Improving a nanobody against a FlgD Ig-like domain

The target is a FlgD Ig-like domain-containing protein from the FCB group: MQLKQNYPNPFNPATTIPFALSADLFANGHRPVVSLKIYNVLAQLVATPILQGSGEQVDNLQLSCSSATECSFSAYWDGNVRSTGQQAASGVYIYQLVVDGRRFTKKMIIMK

The starting nanobody, numbered sequentially rather than by antibody convention: EVQLVESGGGLVQAGGSLRLSCVASGIDSDLDFAAWYRQPPGNERDWVATIFQDDAFYADSVKGRFTVSRDNAKNTLYLQMNSLEPEDTATYYCWDVGEKIWGQGTLVTVSS

Predicted starting complex, target first:
């Protein structure tokens, strides 16, 4: 499985965060539970992006896969801070994917 | 159960140095994304530093004086504090982003 670099990066105001899960995670009818969260450099939660296609927040979300090898997903962040509704400031942000308790992290850059 | 235990605090003269430790237990992943905060007497908790993989971020008030690091083999986060000033007096806490937990804190008192 792989958390991929967001695009565009740098971005303003919105970005797409791709990730891929191997078909092995879905074996025996298992449906992995995923969360994707965005943090600022103070380690404070800024946002939870939505899954493209369904529009659901990627927060303890069960996923399905029909592929024999790998399933690709994309999350979307409009650049807004959840708590304020205002656009996030320029700077470095960190996004963390959690898949069945396993953590994957990358950084991204907002450049206004 | 996840626990964070800070240590290394104490009384130090201005201009002195201390090294704080935060030992994590019950965490399966490295301390790849964690932070130090401090709470001066009678005040709110303030951000001090964040470590994210090989990147470190610092509050302006501590840049050049404090260094955050980690030892994955010991599951330990460190804060090296040099050139300490009386305004650095506070209880220092570590914060693990993934588990959303604080340690109990370690008191640092800097006398003039």
């Amino acid at each position: 499985m792989q958390l991929k670099q967001n695009y565009p990066n740098p971005f303003n105001p919105a970005t797409t965060i791709p990730f891929a899960l191997s078909a092995d995670l879905f074996a025996n009818g298992h449906r992995p539970v995923v969360s994707l969260k965005i943090y600022n450099v103070l380690a404070q939660l800024v946002a939870t992006p939505i899954l493209q296609g369904s529009g659901e927040q990627v927060d303890n979300l069960q996923l399905s896969c029909s592929s024999a090898t790998e399933c690709s997903f994309s999350a979307y962040w409009d650049g807004n801070v959840r708590s304020t509704g205002q656009q996030a400031a320029s700077g470095v942000y960190i996004y963390q994917l959690v898949v069945d308790g396993r953590r994957f992290t990358k950084k991204m850059i907002i450049m206004k | 159960e996840v626990q964070l235990v800070e240590s290394g605090g104490g009384l130090v003269q201005a201009g002195g140095s201390l090294r704080l430790s935060c030992v994590a237990s019950g965490i399966d992943s490295d301390l790849d994304f964690a932070a130090w905060y401090r709470q001066p007497p009678g005040n709110e908790r303030d951000w001090v530093a964040t470590i994210f993989q090989d990147d470190a971020f610092y509050a302006d008030s501590v840049k050049g004086r404090f260094t955050v690091s980690r030892d994955n083999a010991k599951n330990t986060l460190y804060l090296q504090m040099n050139s300490l000033e009386p305004e650095d007096t506070a209880t220092y806490y570590c914060w693990d982003v993934g588990e959303k937990i604080w340690g109990q804190g370690t008191l640092v008192t800097v006398s003039s």

Structures and binding changes alike are computed predictions, not laboratory measurements.

Problem: The first step puts glutamate in place of the binder's Ser29, a CDR1 residue grazing target Arg103. Which way does affinity shift?

Solution: Neither way; predicted affinity is about unchanged, and the starting design remains the incumbent. Glu29 forms a salt bridge with Arg103, perhaps offset by the cost of shedding water.

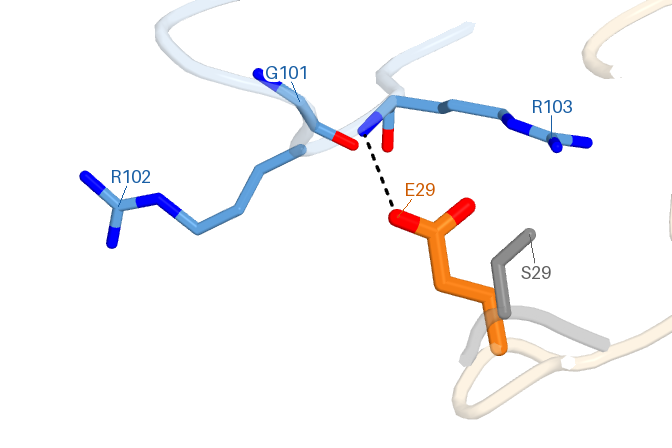
Glutamate (orange) in place of Ser29 (gray), with target Gly101, Arg102 and Arg103 (blue). In every panel, a dashed line is a polar contact in that particular model; the text follows the consensus of the predictions, so the two can differ.

Problem: CDR2's Phe57 rests against target Val41 and Val92. What does leucine in its place do to binding?

Solution: It weakens predicted binding. Leu57 keeps both contacts and adds target Ile94, but binder Trp95 loses its hydrogen bond to target Ala43. These mixed changes leave the cause unclear.

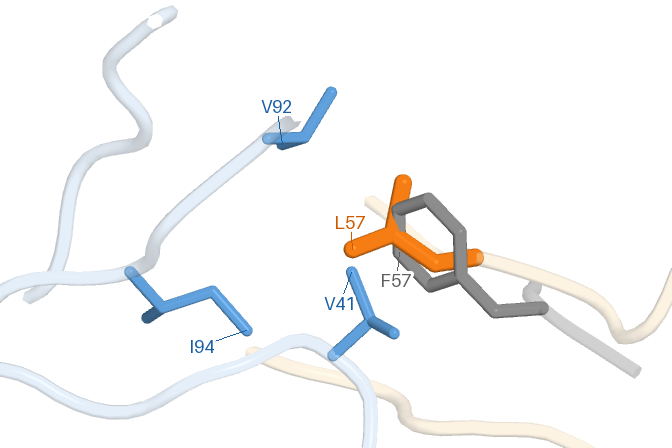
Leucine in place of Phe57, with target Val41, Val92 and Ile94.

Problem: CDR3's Gly98 brushes target Gln96 and Arg103. Would leucine here be preferred over the incumbent?

Solution: No, the incumbent is predicted to bind better. Leu98 presses against both residues, but a greasy side chain probably suits this polar patch poorly.

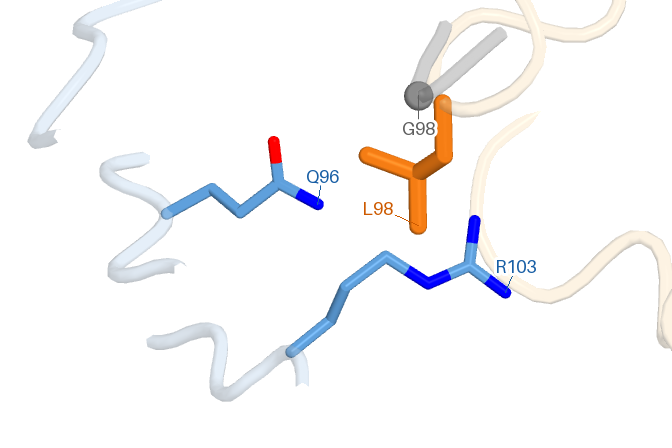
Leucine in place of Gly98, with target Gln96 and Arg103.

Problem: Binder Thr50 and Trp95 hydrogen-bond to the target backbone, Asp55 pairs with target Lys107, and Phe57 covers two target valines. Does binding improve with phenylalanine in place of Thr50, tryptophan of Asp55, methionine of Phe57 and aspartate of Trp95?

Solution: No, predicted binding is far worse. No reliable complex emerges, and no single substitution can be blamed.

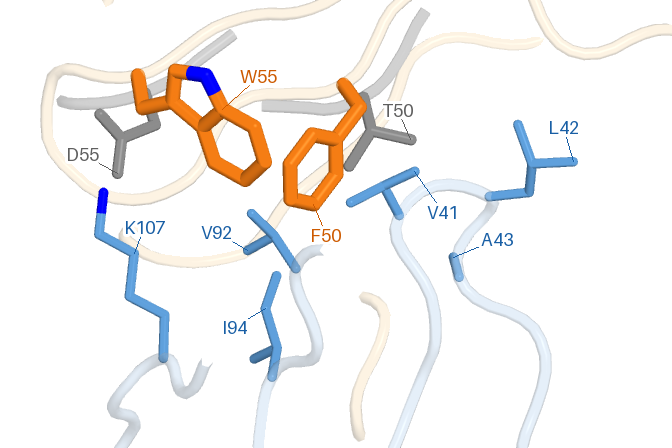
Phenylalanine and tryptophan in place of Thr50 and Asp55, with target Val41 and Lys107.

Problem: CDR2's Phe52 lies across target Ile94 and Thr105 through Lys107, while CDR3's Val97 meets target Tyr39 and Ala43. Predict how affinity shifts with glutamine in place of Phe52 and arginine of Val97.

Solution: Downward; expected affinity drops sharply. The binder's placement is uncertain, but polar groups plausibly disrupt these hydrophobic contacts.

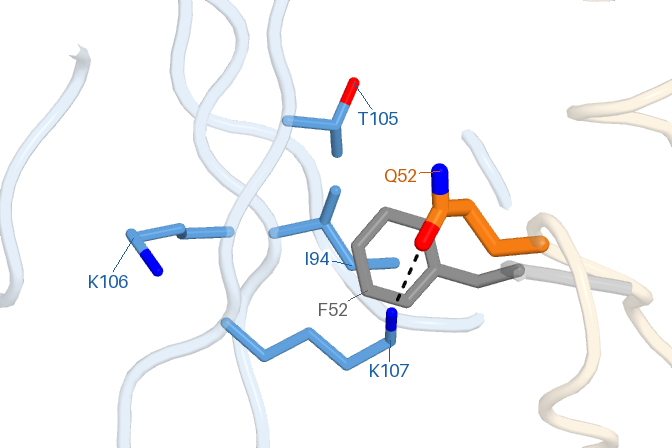
Glutamine in place of Phe52, with target Ile94, Thr105, Lys106 and Lys107.

Problem: What happens to binding with asparagine in place of Gly98, which only skims target Gln96 and Arg103?

Solution: Predicted binding strengthens, making this the incumbent. Asn98 hydrogen-bonds to Gln96 and leans on Arg103. Both asparagine and leucine cost binder Asp96 its salt bridge, so the new hydrogen bond may be what separates them.

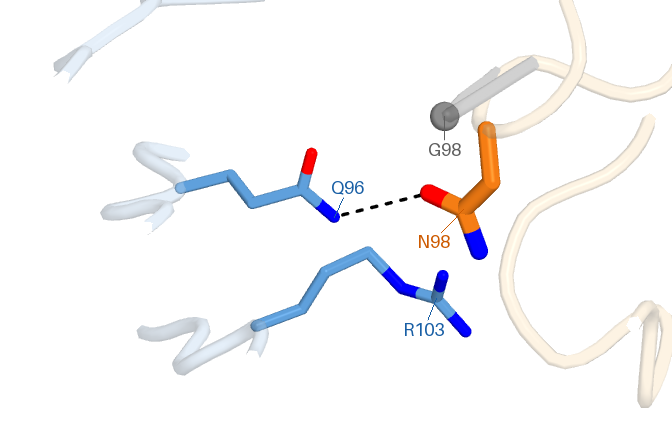
Asparagine in place of Gly98, with target Gln96 and Arg103.

Problem: CDR1's Phe33 nestles among target Tyr39, Ala43 and Ile94, and binder Asn98 bonds to target Gln96. Would asparagine in place of Phe33, with threonine in place of Asn98, be preferred?

Solution: No, modelled binding favors the incumbent. Thr98 preserves asparagine's contacts, whereas Asn33 scarcely reaches the target, making the lost ring the likelier cause.

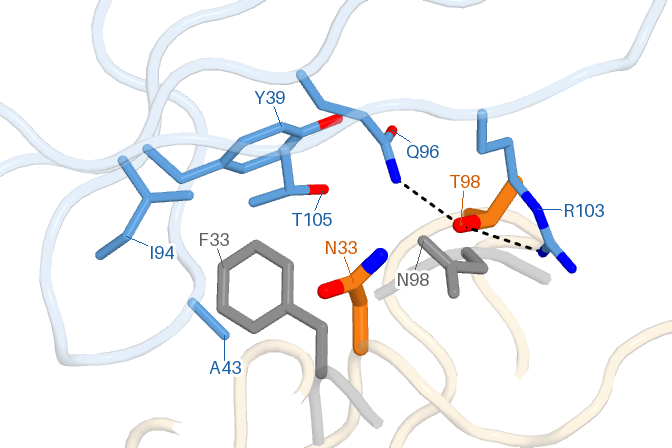
Asparagine and threonine in place of Phe33 and Asn98, with target Tyr39, Ile94 and Gln96.

Problem: CDR1's Asp28 has no lasting contact, and binder Phe57 now rests on target Val41. Does asparagine in place of Asp28, with leucine in place of Phe57, improve binding?

Solution: Yes, predicted binding goes up, and both carry forward. Asn28 grazes target Arg103, which gains a salt bridge from binder Asp32, while Leu57 touches target Val41, Val92 and Ile94. Leucine alone fared worse earlier, so the gain may depend on Asn28 or the inherited Asn98.

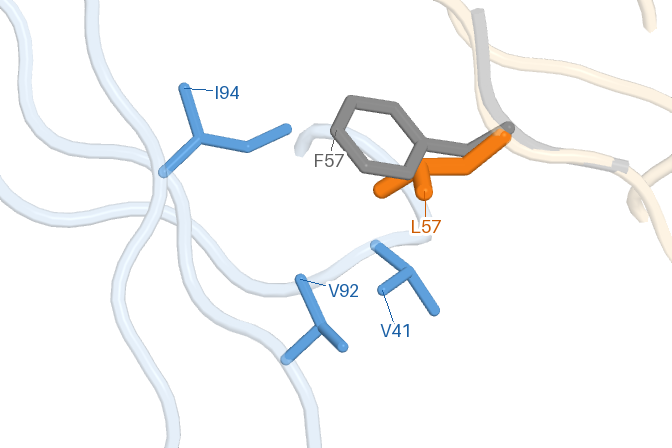
Leucine in place of Phe57, with target Val41, Val92 and Ile94, the old binder overlaid on the new pose.

Problem: CDR2's Gln53 hydrogen-bonds to the target backbone at Arg103 and Thr105 and to Thr105's side chain. Predict how tyrosine in its place shifts affinity.

Solution: Downward; predicted affinity drops. Tyr53 only brushes Thr105, probably because its ring cannot reproduce the bonds of an amide, which both donates and accepts.

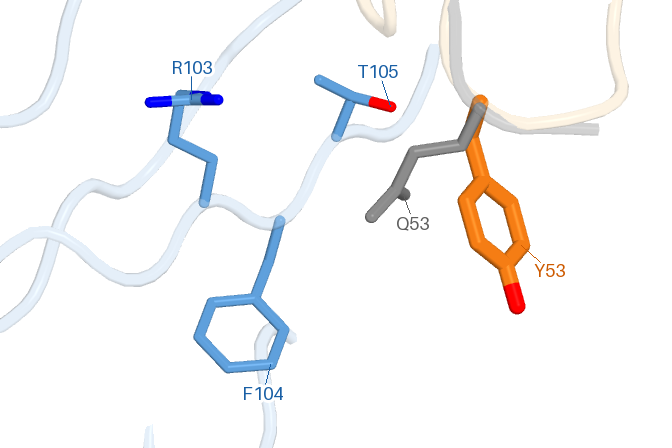
Tyrosine in place of Gln53, with target Arg103, Phe104 and Thr105.

Problem: Binder Asp32, Phe33, Gln53 and Asn98 have partners including target Arg103, Tyr39, Thr105 and Gln96, respectively. What do leucines in place of Asp32 and Phe33, threonine of Gln53 and tyrosine of Asn98 do to binding?

Solution: They greatly weaken predicted binding. All four still touch the target, but position 32's salt bridge and the hydrogen bonds to Gln96 and Arg103 vanish. Packing seems a poor replacement for these polar links.

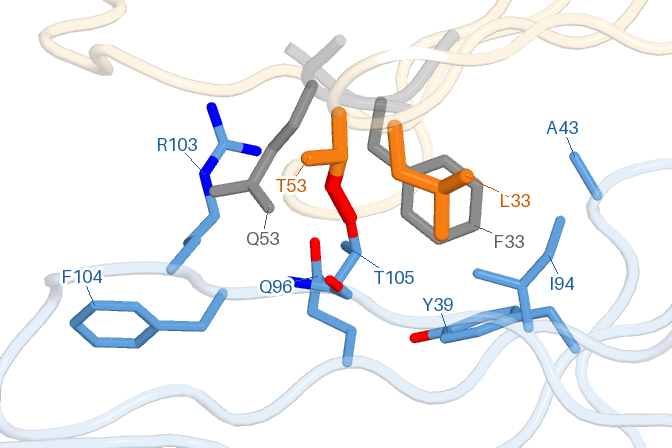
Leucine and threonine in place of Phe33 and Gln53, with target Tyr39, Ile94 and Thr105.

Problem: Binder Gln53 bonds to target Arg103 and Thr105, and binder Asp55 to target Lys107. Would phenylalanine in place of Gln53, with tryptophan in place of Asp55, be preferred?

Solution: No, the incumbent is expected to bind far better. Phe53 hardly reaches Thr105, and Trp55 lies against target Val92 and Lys107. Losing the salt bridge probably compounds the lost hydrogen bonds.

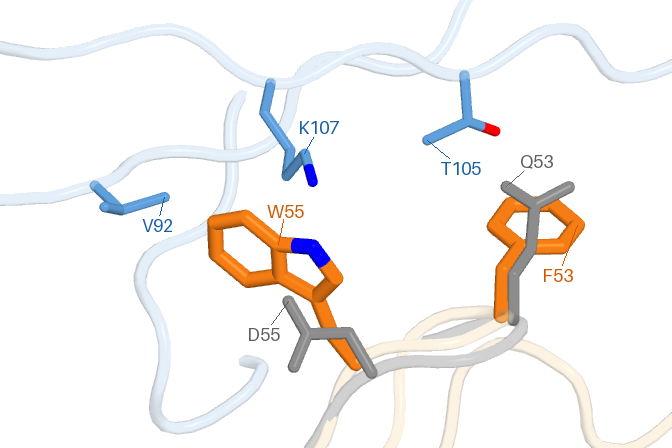
Phenylalanine and tryptophan in place of Gln53 and Asp55, with target Thr105 and Lys107, the old binder overlaid on the new pose.

Problem: Binder Phe33 now touches target Tyr39, Ile94 and Gln96. Does tryptophan in its place improve binding?

Solution: No, computed binding is much worse. Trp33 meets target Tyr39, Ala43 and Ile94, but binder Asp30 and Asp32 lose their salt bridges to target Arg103. The larger ring may displace CDR1.

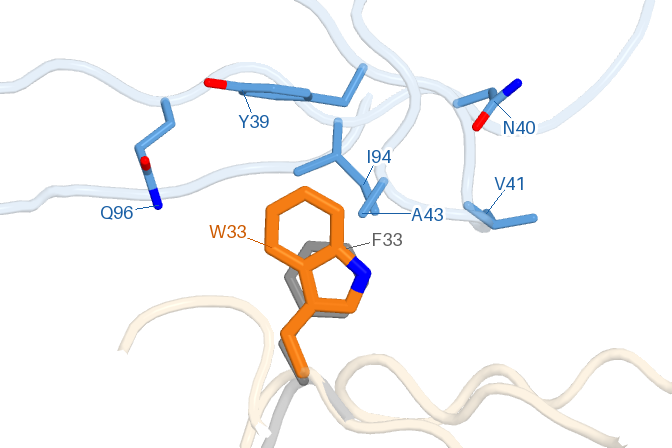
Tryptophan in place of Phe33, with target Tyr39, Ala43 and Ile94, the old binder overlaid on the new pose.

Problem: Binder Asp30 pairs with target Arg103, binder Phe52 and Gln53 engage the target strand around Thr105, and binder Leu57 covers target Val41, Val92 and Ile94. Predict how affinity shifts with proline in place of Asp30, tryptophan of Phe52, and tyrosines of Gln53 and Leu57.

Solution: Upward; predicted affinity rises, and all four enter the incumbent. Trp52 spans target Ile94 and Thr105 through Lys107, hydrogen-bonding to Thr105. Tyr53 rests on Thr105, Tyr57 covers both valines, and Pro30 has no steady partner. Broader aromatic packing may outweigh the lost polar contacts, though no substitution earns sole credit.

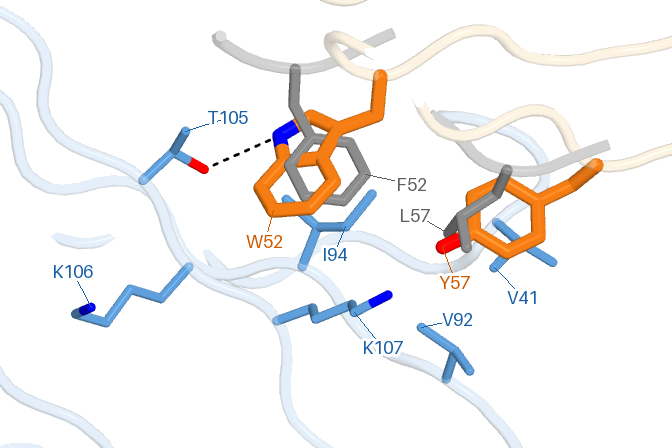
Tryptophan and tyrosine in place of Phe52 and Leu57, with target Val41, Val92, Ile94 and Thr105.

Problem: Binder Tyr57 sits against target Val41 and Val92. What does glycine in its place do to binding?

Solution: It weakens modelled binding. Gly57 makes no lasting contact, and binder Trp52 loses its hydrogen bond, suggesting that the ring both covers the valines and steadies CDR2.

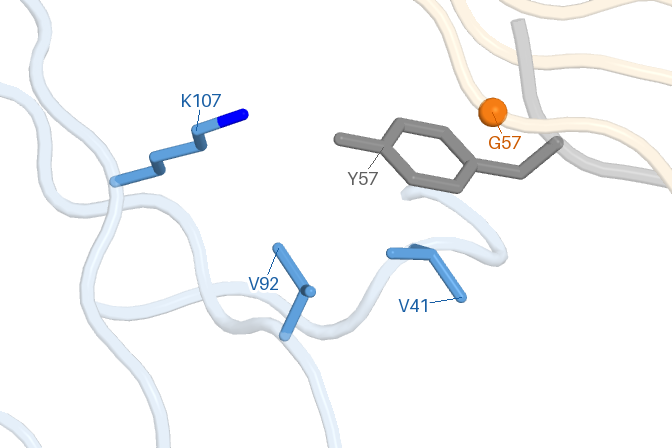
Glycine in place of Tyr57, with target Val41, Val92 and Lys107.

Problem: Binder Trp52 and Tyr53 meet target Thr105, while binder Ser29 and Glu99 lack steady partners. Would aspartate in place of Ser29, phenylalanine of Trp52, glutamine of Tyr53 and tyrosine of Glu99 be preferred?

Solution: No, the incumbent is predicted to bind better. Asp29 pairs with target Arg103 and Tyr99 stays unengaged. Phe52 lacks tryptophan's hydrogen bond and Gln53 does not regain its own, which may explain the decline.

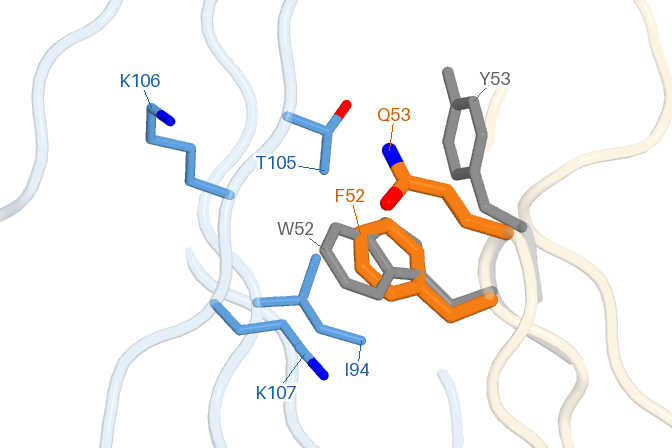
Phenylalanine and glutamine in place of Trp52 and Tyr53, with target Ile94, Thr105 and Lys107.

Problem: Binder Thr50 and Tyr57 touch target Val41, while binder Asp55 and Val97 meet target Lys107 and Tyr39, respectively. Does binding improve with phenylalanine in place of Thr50, tyrosine of Asp55, valine of Tyr57 and leucine of Val97?

Solution: No, predicted binding falls steeply, with no dependable structure to explain why. An earlier collapse also combined Phe50 with the loss of Asp55, so both are suspect.

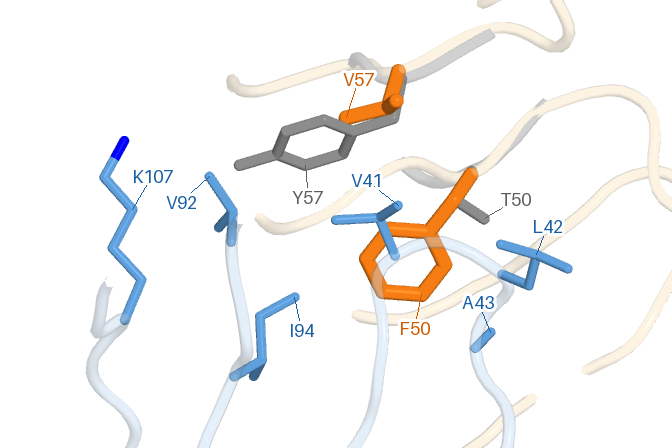
Phenylalanine and valine in place of Thr50 and Tyr57, with target Val41 and Val92, the variant overlaid on the earlier pose.

The best design carries Asn28, Pro30, Trp52, Tyr53, Tyr57 and Asn98, and is predicted to bind far better than the start: EVQLVESGGGLVQAGGSLRLSCVASGINSPLDFAAWYRQPPGNERDWVATIWYDDAYYADSVKGRFTVSRDNAKNTLYLQMNSLEPEDTATYYCWDVNEKIWGQGTLVTVSS

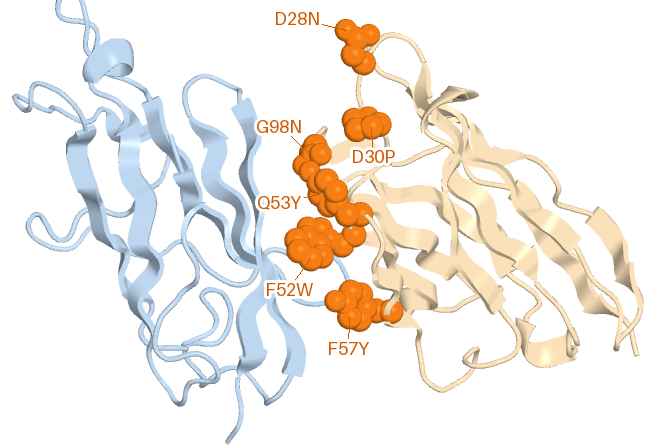
The final complex, target pale blue and binder pale orange, with side chains changed from the start as orange spheres.

The predictions favor a hydrophobic center: binder Phe33 and Val97 against target Tyr39 and Ala43, binder Trp52 and Tyr53 together along the target's Thr105 strand, and a sizable side chain at position 57 over target Val41 and Val92. Binder Tyr37, Thr50 and Trp95 hydrogen-bond to the backbone of the target's Val41 to Ala43 loop, with binder Trp47 alongside.

At the edges they favor polar partners: binder Asp55 for target Lys107, and binder Asn98 for target Gln96. They discourage tryptophan at 33, glycine at 57, leucine at 98 and tyrosine alone at 53. Less certainly, since these came in combinations, they discourage bulky rings at 50 and 55 and polar replacements at 33, 52, 95 and 97.